Interviewer: What is the target, and where does the binder sit?

Designer: The target is cob(I)yrinic acid a,c-diamide adenosyltransferase, or possibly one domain of it, from candidate-phyla bacteria. The site combines a loop rich in aromatic and aliphatic residues, a helix bearing a phenylalanine, and a loop with two adjacent arginines.

Interviewer: The target sequence is: MPKQKGLIHLYTGDGKGKTTAALGLALRAIGAGKSVAIIQFMKKGIYSEHQAIKKYRLPILIEAYGLGYYKIMGDKKPKRAHQKAAQKALQRVRDLIASKKYDLIILDEINVAIGFGLIDINEVIEVLTTGNQQPTLVLTGRRAHPQLKKIANLITEMKKIKHYFDFGQKARKGIEY

The starting design, a minibinder of 73 residues, is: QNELIEEVEMPSPIEGEYVTFRLYSDGNLKAFYSDKNGKVVAEKTSSAKGKDEEEIVAIMFSMEEEMVQEANQ

Predicted starting complex, target first:
């Protein structure tokens, strides 16, 4: 099959739905016989999407590289450890692009890693724009850097209109994680 | 005692500028916007009391976005 040049999708904003939209796209892509990888920044442990992919043997590569949010909720790990983890995730993305095995690569929460200053925006731009037959790349997370907005072919902003967290509902397994 | 629990810098999209966040033991979350010379030119305060990790990060990014918008005016 002839390769199509991939496009850059950016899912951002302060509303719920950014990662969920990317996961929905992954499901659609594998349904069409496309190859999908998901690299998660900032996240540690196993989220429910990891369990679903394993349990149902979905043909999606999913890997989490984060150590949790930097300096939040008692995080004592030095900034350099968080930077190293974000760099490993970005290097993995480079390797997956170079492999030419994937039609769709999701960089989940990369916007947050950039926002904490854990990874350099210019290095991210280089990864997204280098090469002549890149896969479709999807970046998620609140507060997308303006330079990402300039290069993205699709930008979806999830605007918070109303959220049950504002009324005391706590995060629920299978819904938020 | 109201102790400083954590301090974190987040780079602004405006080169050379940044926001310093300070989280205190009473749950106060303070943000200080610094210009290219390191001078604090704005501050905001919010509360992290009773909030989980994801909620705190959401508040921090919301505060930064507001401060960046104000600095860009």

How should we read the results?

Designer: All structures and binding outcomes here are computational estimates, and none has been measured. Each round is compared with the working design, meaning the best one so far.

Interviewer: The first substitution is K51W, in a binder loop. How does it fare?

Designer: It is computed to be unfavorable. The binder's Lys51 only grazes the target's Met73, and with tryptophan there the complex cannot be modelled reliably. So faint a contact does not explain the loss. Lysine stays.

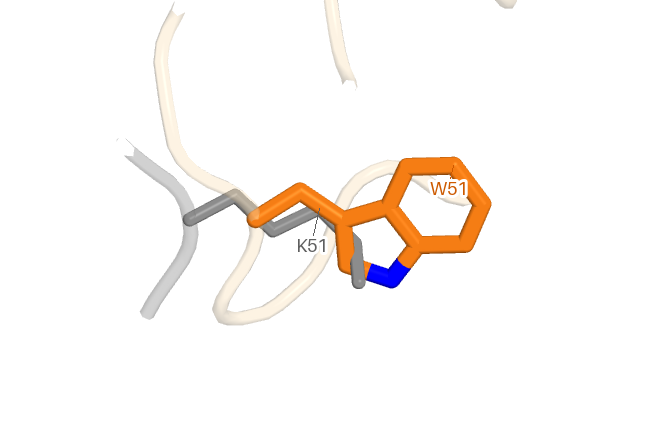
Close-up of K51W, with the old side chain gray and the new one orange; target residues, blue in these close-ups, are too distant to be drawn here. Each close-up shows one of several predicted models, with close polar atoms joined by dashes; the discussion ignores those that don't recur across predictions.

Interviewer: What about M10Q, on the binder's first strand?

Designer: The calculation strongly disfavors it. Met10 lies against the target's Phe116, while the glutamine variant has no dependable placement. Glutamine is about as long as methionine, but its polar amide is probably a poor partner for that ring.

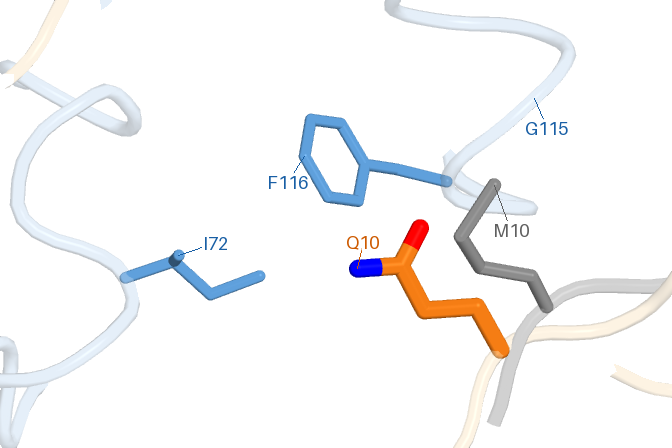
M10Q beside the target's Ile72, Gly115 and Phe116.

Interviewer: And E64P, in the binder's helix?

Designer: That comes out far behind in the prediction. Glu64 forms a salt bridge with the target's Arg143, and with proline no clear binding mode emerges. Proline removes the charge and lacks the backbone hydrogen that a helix needs, so it may damage both the pairing and the helix.

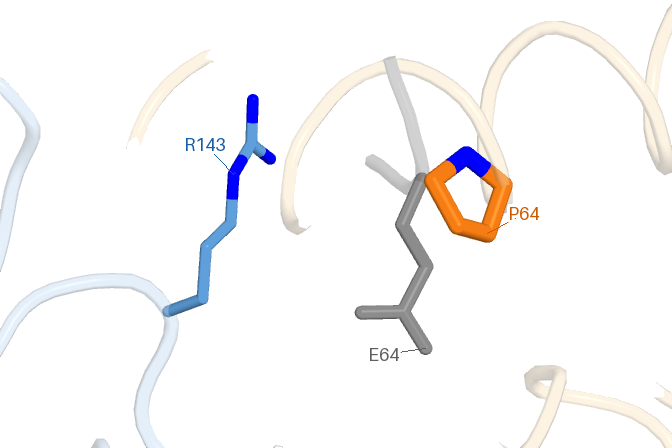
E64P with the target's Arg143.

Interviewer: What does M10N do?

Designer: It is predicted to impair binding severely. Methionine's contact with the target's Phe116 gives way to an uncertain complex. Asparagine is polar like glutamine and shorter still, which again suggests that this spot needs a nonpolar surface.

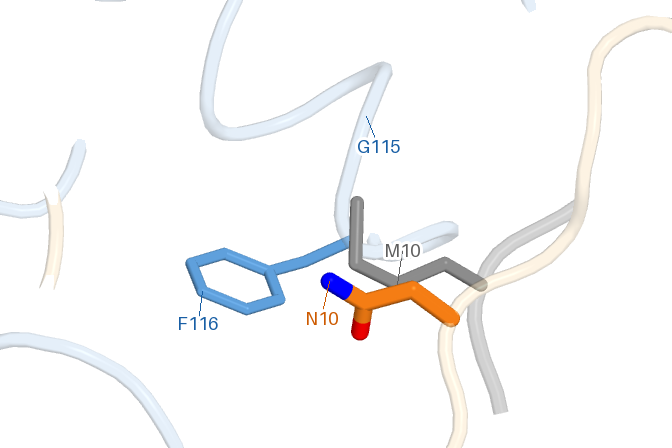
M10N near the target's Gly115 and Phe116.

Interviewer: How does A58Q, in the helix, compare?

Designer: It comes out behind in the prediction. The binder's small Ala58 rests against the target's Arg142, and the glutamine version cannot be placed with confidence. A longer, neutral side chain may take up room there while offering little in return.

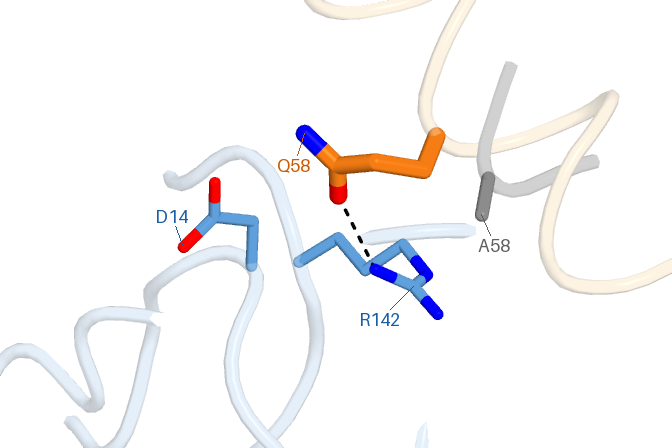
A58Q with the target's Asp14 and Arg142.

Interviewer: What happens with E64L?

Designer: The calculation disfavors it, though less heavily than proline. Leucine cannot make glutamate's salt bridge to the target's Arg143, and no trustworthy complex results. Since leucine suits a helix well, the missing charge is the likelier cause.

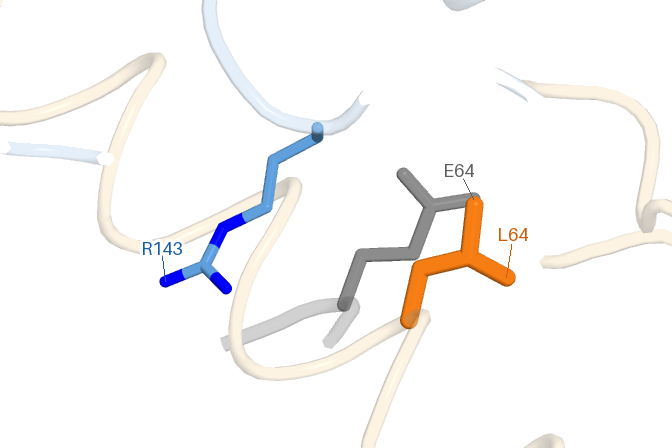
E64L beside the target's Arg143.

Interviewer: And F61M, also in the helix?

Designer: That is computed to be very unfavorable. The binder's Phe61 nestles among the target's Val112, Gly115, Phe116, Arg142 and Arg143, spanning the hydrophobic patch and the arginine loop. With methionine, the binder's position is unresolved. A thin, flexible chain probably cannot fill the space as a broad, rigid ring does. The starting sequence remains the working design.

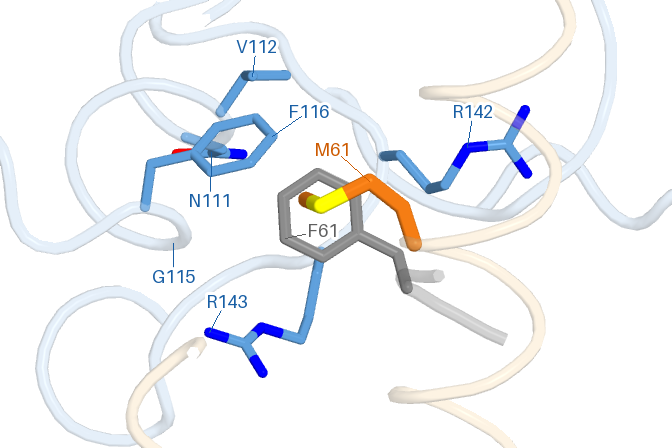
F61M among the target's Asn111, Val112, Gly115, Phe116, Arg142 and Arg143.

Interviewer: What does A58D give?

Designer: It is predicted to improve binding, and it enters the working design. Asp58 makes less contact with the target's Arg142 than alanine does, but the binder's Glu65 gains a salt bridge to that arginine. A short, negative side chain may suit this positive region and help the arginine settle toward Glu65, in a way that the longer, neutral glutamine does not.

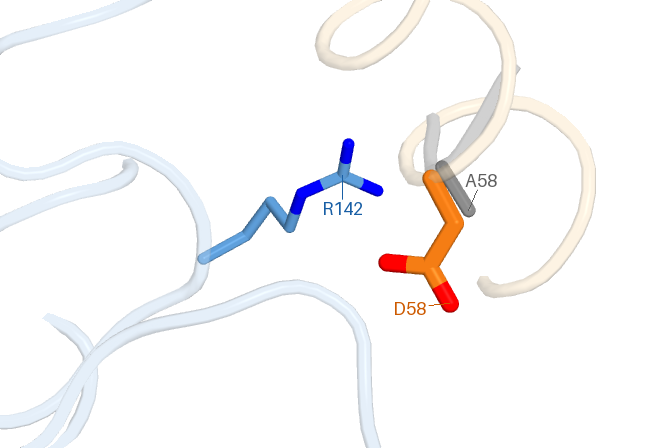
A58D next to the target's Arg142.

Interviewer: How does E53T do, near the start of the helix?

Designer: The prediction puts it behind, so it is dropped. Glu53 lies along the target's Tyr69, Ile72 and Met73 and hydrogen-bonds to the Tyr69 backbone. Threonine keeps those neighbors but loses the bond, and the binder's Ile56 loses contact with Met73. Threonine branches close to the backbone and is a poor helix former, so disturbed local packing may matter as much as the missing bond.

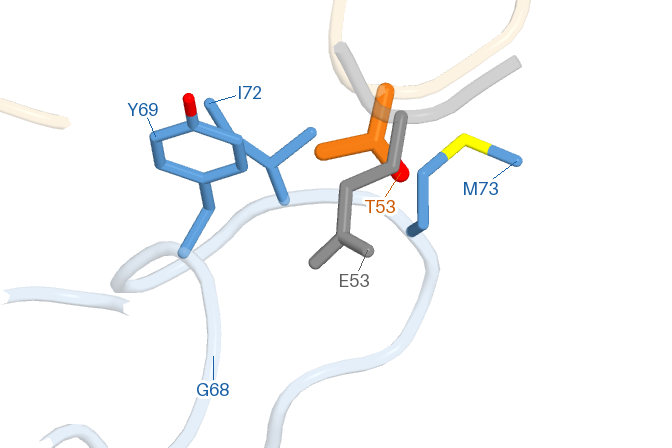
E53T with the target's Gly68, Tyr69, Ile72 and Met73.

Interviewer: The next round pairs M10Y with E54N. What is the result?

Designer: The pair is strongly disfavored by the calculation. Beforehand, the binder's Met10 touches the target's Phe116, and Glu54, in the binder's helix, touches the target's Tyr69. Afterward there is no reliable arrangement to inspect. Tyrosine may be too bulky and asparagine may weaken the helix, but their effects cannot be separated.

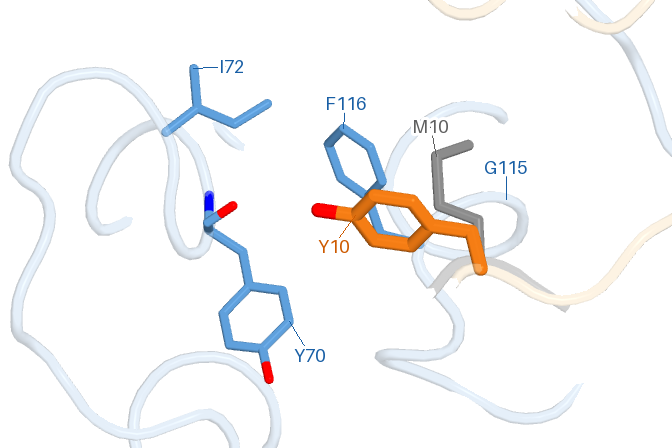
M10Y near the target's Tyr70, Ile72, Gly115 and Phe116.

Interviewer: And M10K together with E64Q?

Designer: Binding is predicted to be greatly impaired. The original residues meet the target's Phe116 and Arg143 respectively, and the variant finds no convincing fit. Lysine brings a charge to a hydrophobic contact, while glutamine removes one from a salt bridge. Either could be responsible, and neither is kept.

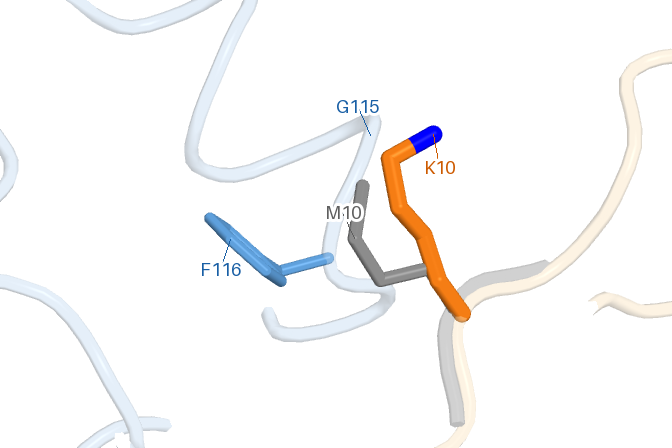
M10K beside the target's Gly115 and Phe116.

Interviewer: What about M10I with E53A?

Designer: That comes out far ahead in the prediction, and both are carried forward. Ile10 retains the contact with the target's Phe116. Ala53 still touches the target's Tyr69 and Met73, while giving up Ile72 and the backbone hydrogen bond, so that bond appears dispensable. These contacts do not account for the gain. Isoleucine favors strands and alanine favors helices, so the binder may hold its shape better, but neither substitution can take the credit alone.

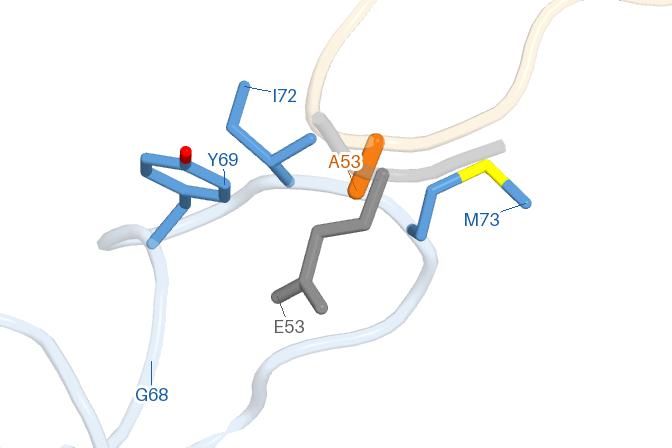
E53A with the target's Gly68, Tyr69, Ile72 and Met73.

Interviewer: How does V57I, in the helix, turn out?

Designer: It is computed to be unfavorable, and valine stays. Both side chains reach the target's Tyr69, Ile72 and Phe116. Elsewhere, the binder's Glu54 gains contact with Tyr69, while its Ser62 loses a hydrogen bond to the target's Arg142. The extra carbon may nudge the helix in an already snug space.

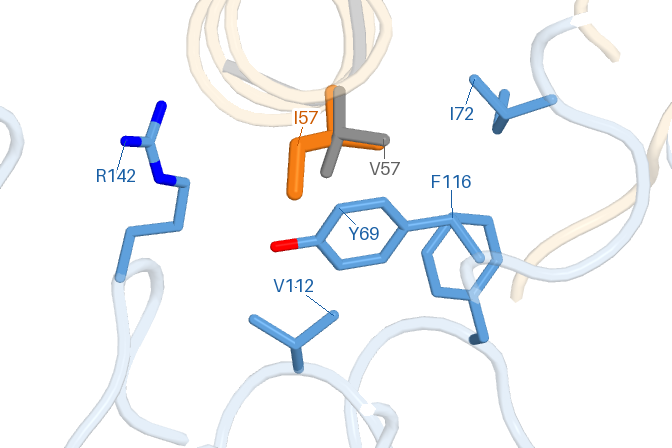
V57I among the target's Tyr69, Ile72, Val112, Phe116 and Arg142.

Interviewer: What comes of combining P11R and E54L?

Designer: They fall far behind in the prediction and are set aside. Pro11, on the binder's first strand, sits against the target's Gly117, and its backbone hydrogen-bonds to the target's Arg143. The binder's Glu54 now only brushes Tyr69. With both replaced, the docking is uncertain. A long, positive arginine plausibly fits badly so near Arg143, although leucine may contribute too.

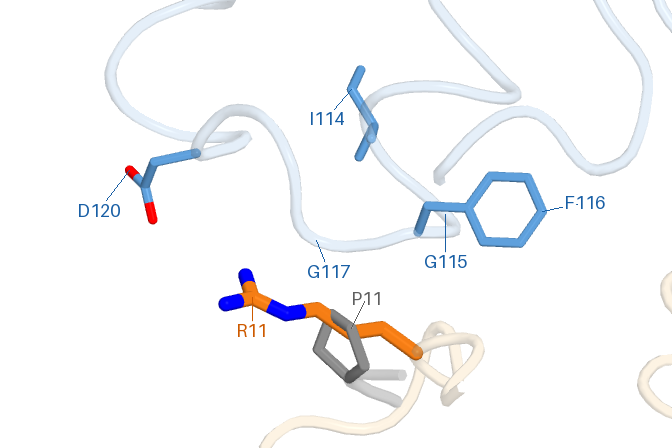
P11R near the target's Ile114, Gly115, Phe116, Gly117 and Asp120.

Interviewer: And L23F, on the binder's second strand?

Designer: The calculation favors it, and it joins the working design. Leu23 has no consistent contact with the target, whereas Phe23 reaches the target's Ile72. The larger ring seems to close a gap and extend the hydrophobic interface.

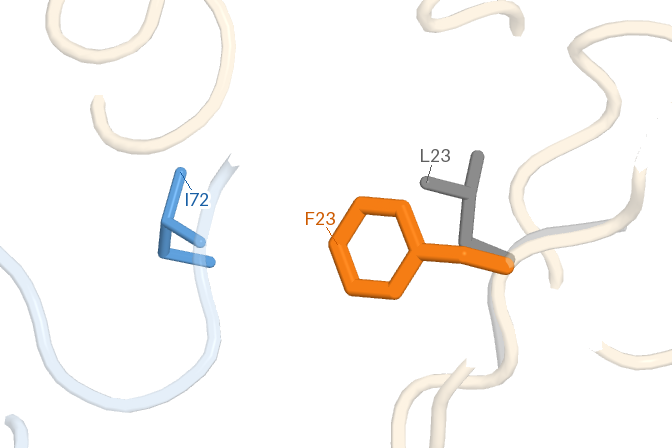
L23F with the target's Ile72.

Interviewer: What does E6W do, on the first strand?

Designer: It is predicted to impair binding, so glutamate stays. Glu6 lies against the target's Lys71 and forms a salt bridge with it, while tryptophan contacts the target's Ile72 instead. The binder's Glu7 loses its backbone hydrogen bond to Lys71, and its Phe23 and Ile56 both lose Ile72. The bulky ring probably displaces useful contacts, and a new backbone hydrogen bond between the binder's Asp58 and the target's Arg142 apparently does not compensate.

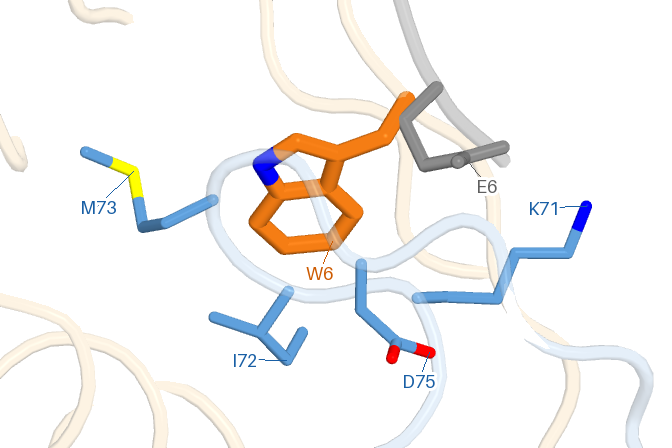
E6W beside the target's Lys71, Ile72, Met73 and Asp75.

Interviewer: Which design is best overall?

Designer: The one carrying M10I, L23F, E53A and A58D. It comes out far ahead of the start in the prediction, and its interface is modelled with confidence. Its sequence is: QNELIEEVEIPSPIEGEYVTFRFYSDGNLKAFYSDKNGKVVAEKTSSAKGKDAEEIVDIMFSMEEEMVQEANQ

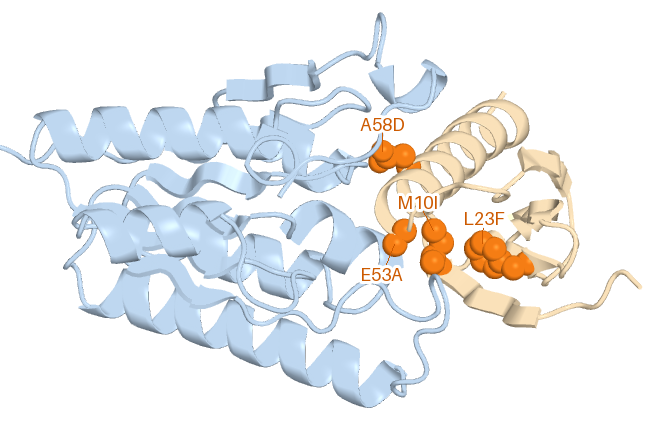
The whole final complex, with the target pale blue, the binder pale orange and the side chains that differ from the start as orange spheres.

Interviewer: What does this target want from a binder, then?

Designer: The predictions favor a closely fitted hydrophobic center. On the binder, that means an aromatic ring at position 61, a nonpolar residue such as isoleucine at 10 and valine at 57, all around the target's Phe116. The binder's Phe23, Ile56 and Met60 cover the target's Ile72, and its Pro11 lies against the target's Gly117. A small alanine serves at binder position 53, at least alongside Ile10.

Around that center, they favor acidic side chains facing the target's positive charges: the binder's Glu6 with Lys71, Glu64 with Arg143, and Glu65 with Arg142, with Asp58 close by.

Interviewer: And what should be avoided?

Designer: On the binder, the calculations disfavor polar amides at 10, methionine in place of the ring at 61, and leucine or especially proline in place of the acid at 64. They also disfavor threonine at 53, isoleucine at 57, glutamine at 58 and tryptophan at 6 or 51. Tyrosine or lysine at 10, arginine at 11, glutamine at 64 and the replacements at 54 appear only in disfavored pairs, so those warnings are less certain. Added hydrophobic bulk is favored at 23, where it seems to fill a gap, and disfavored at 6 and 57, where contacts are already in place.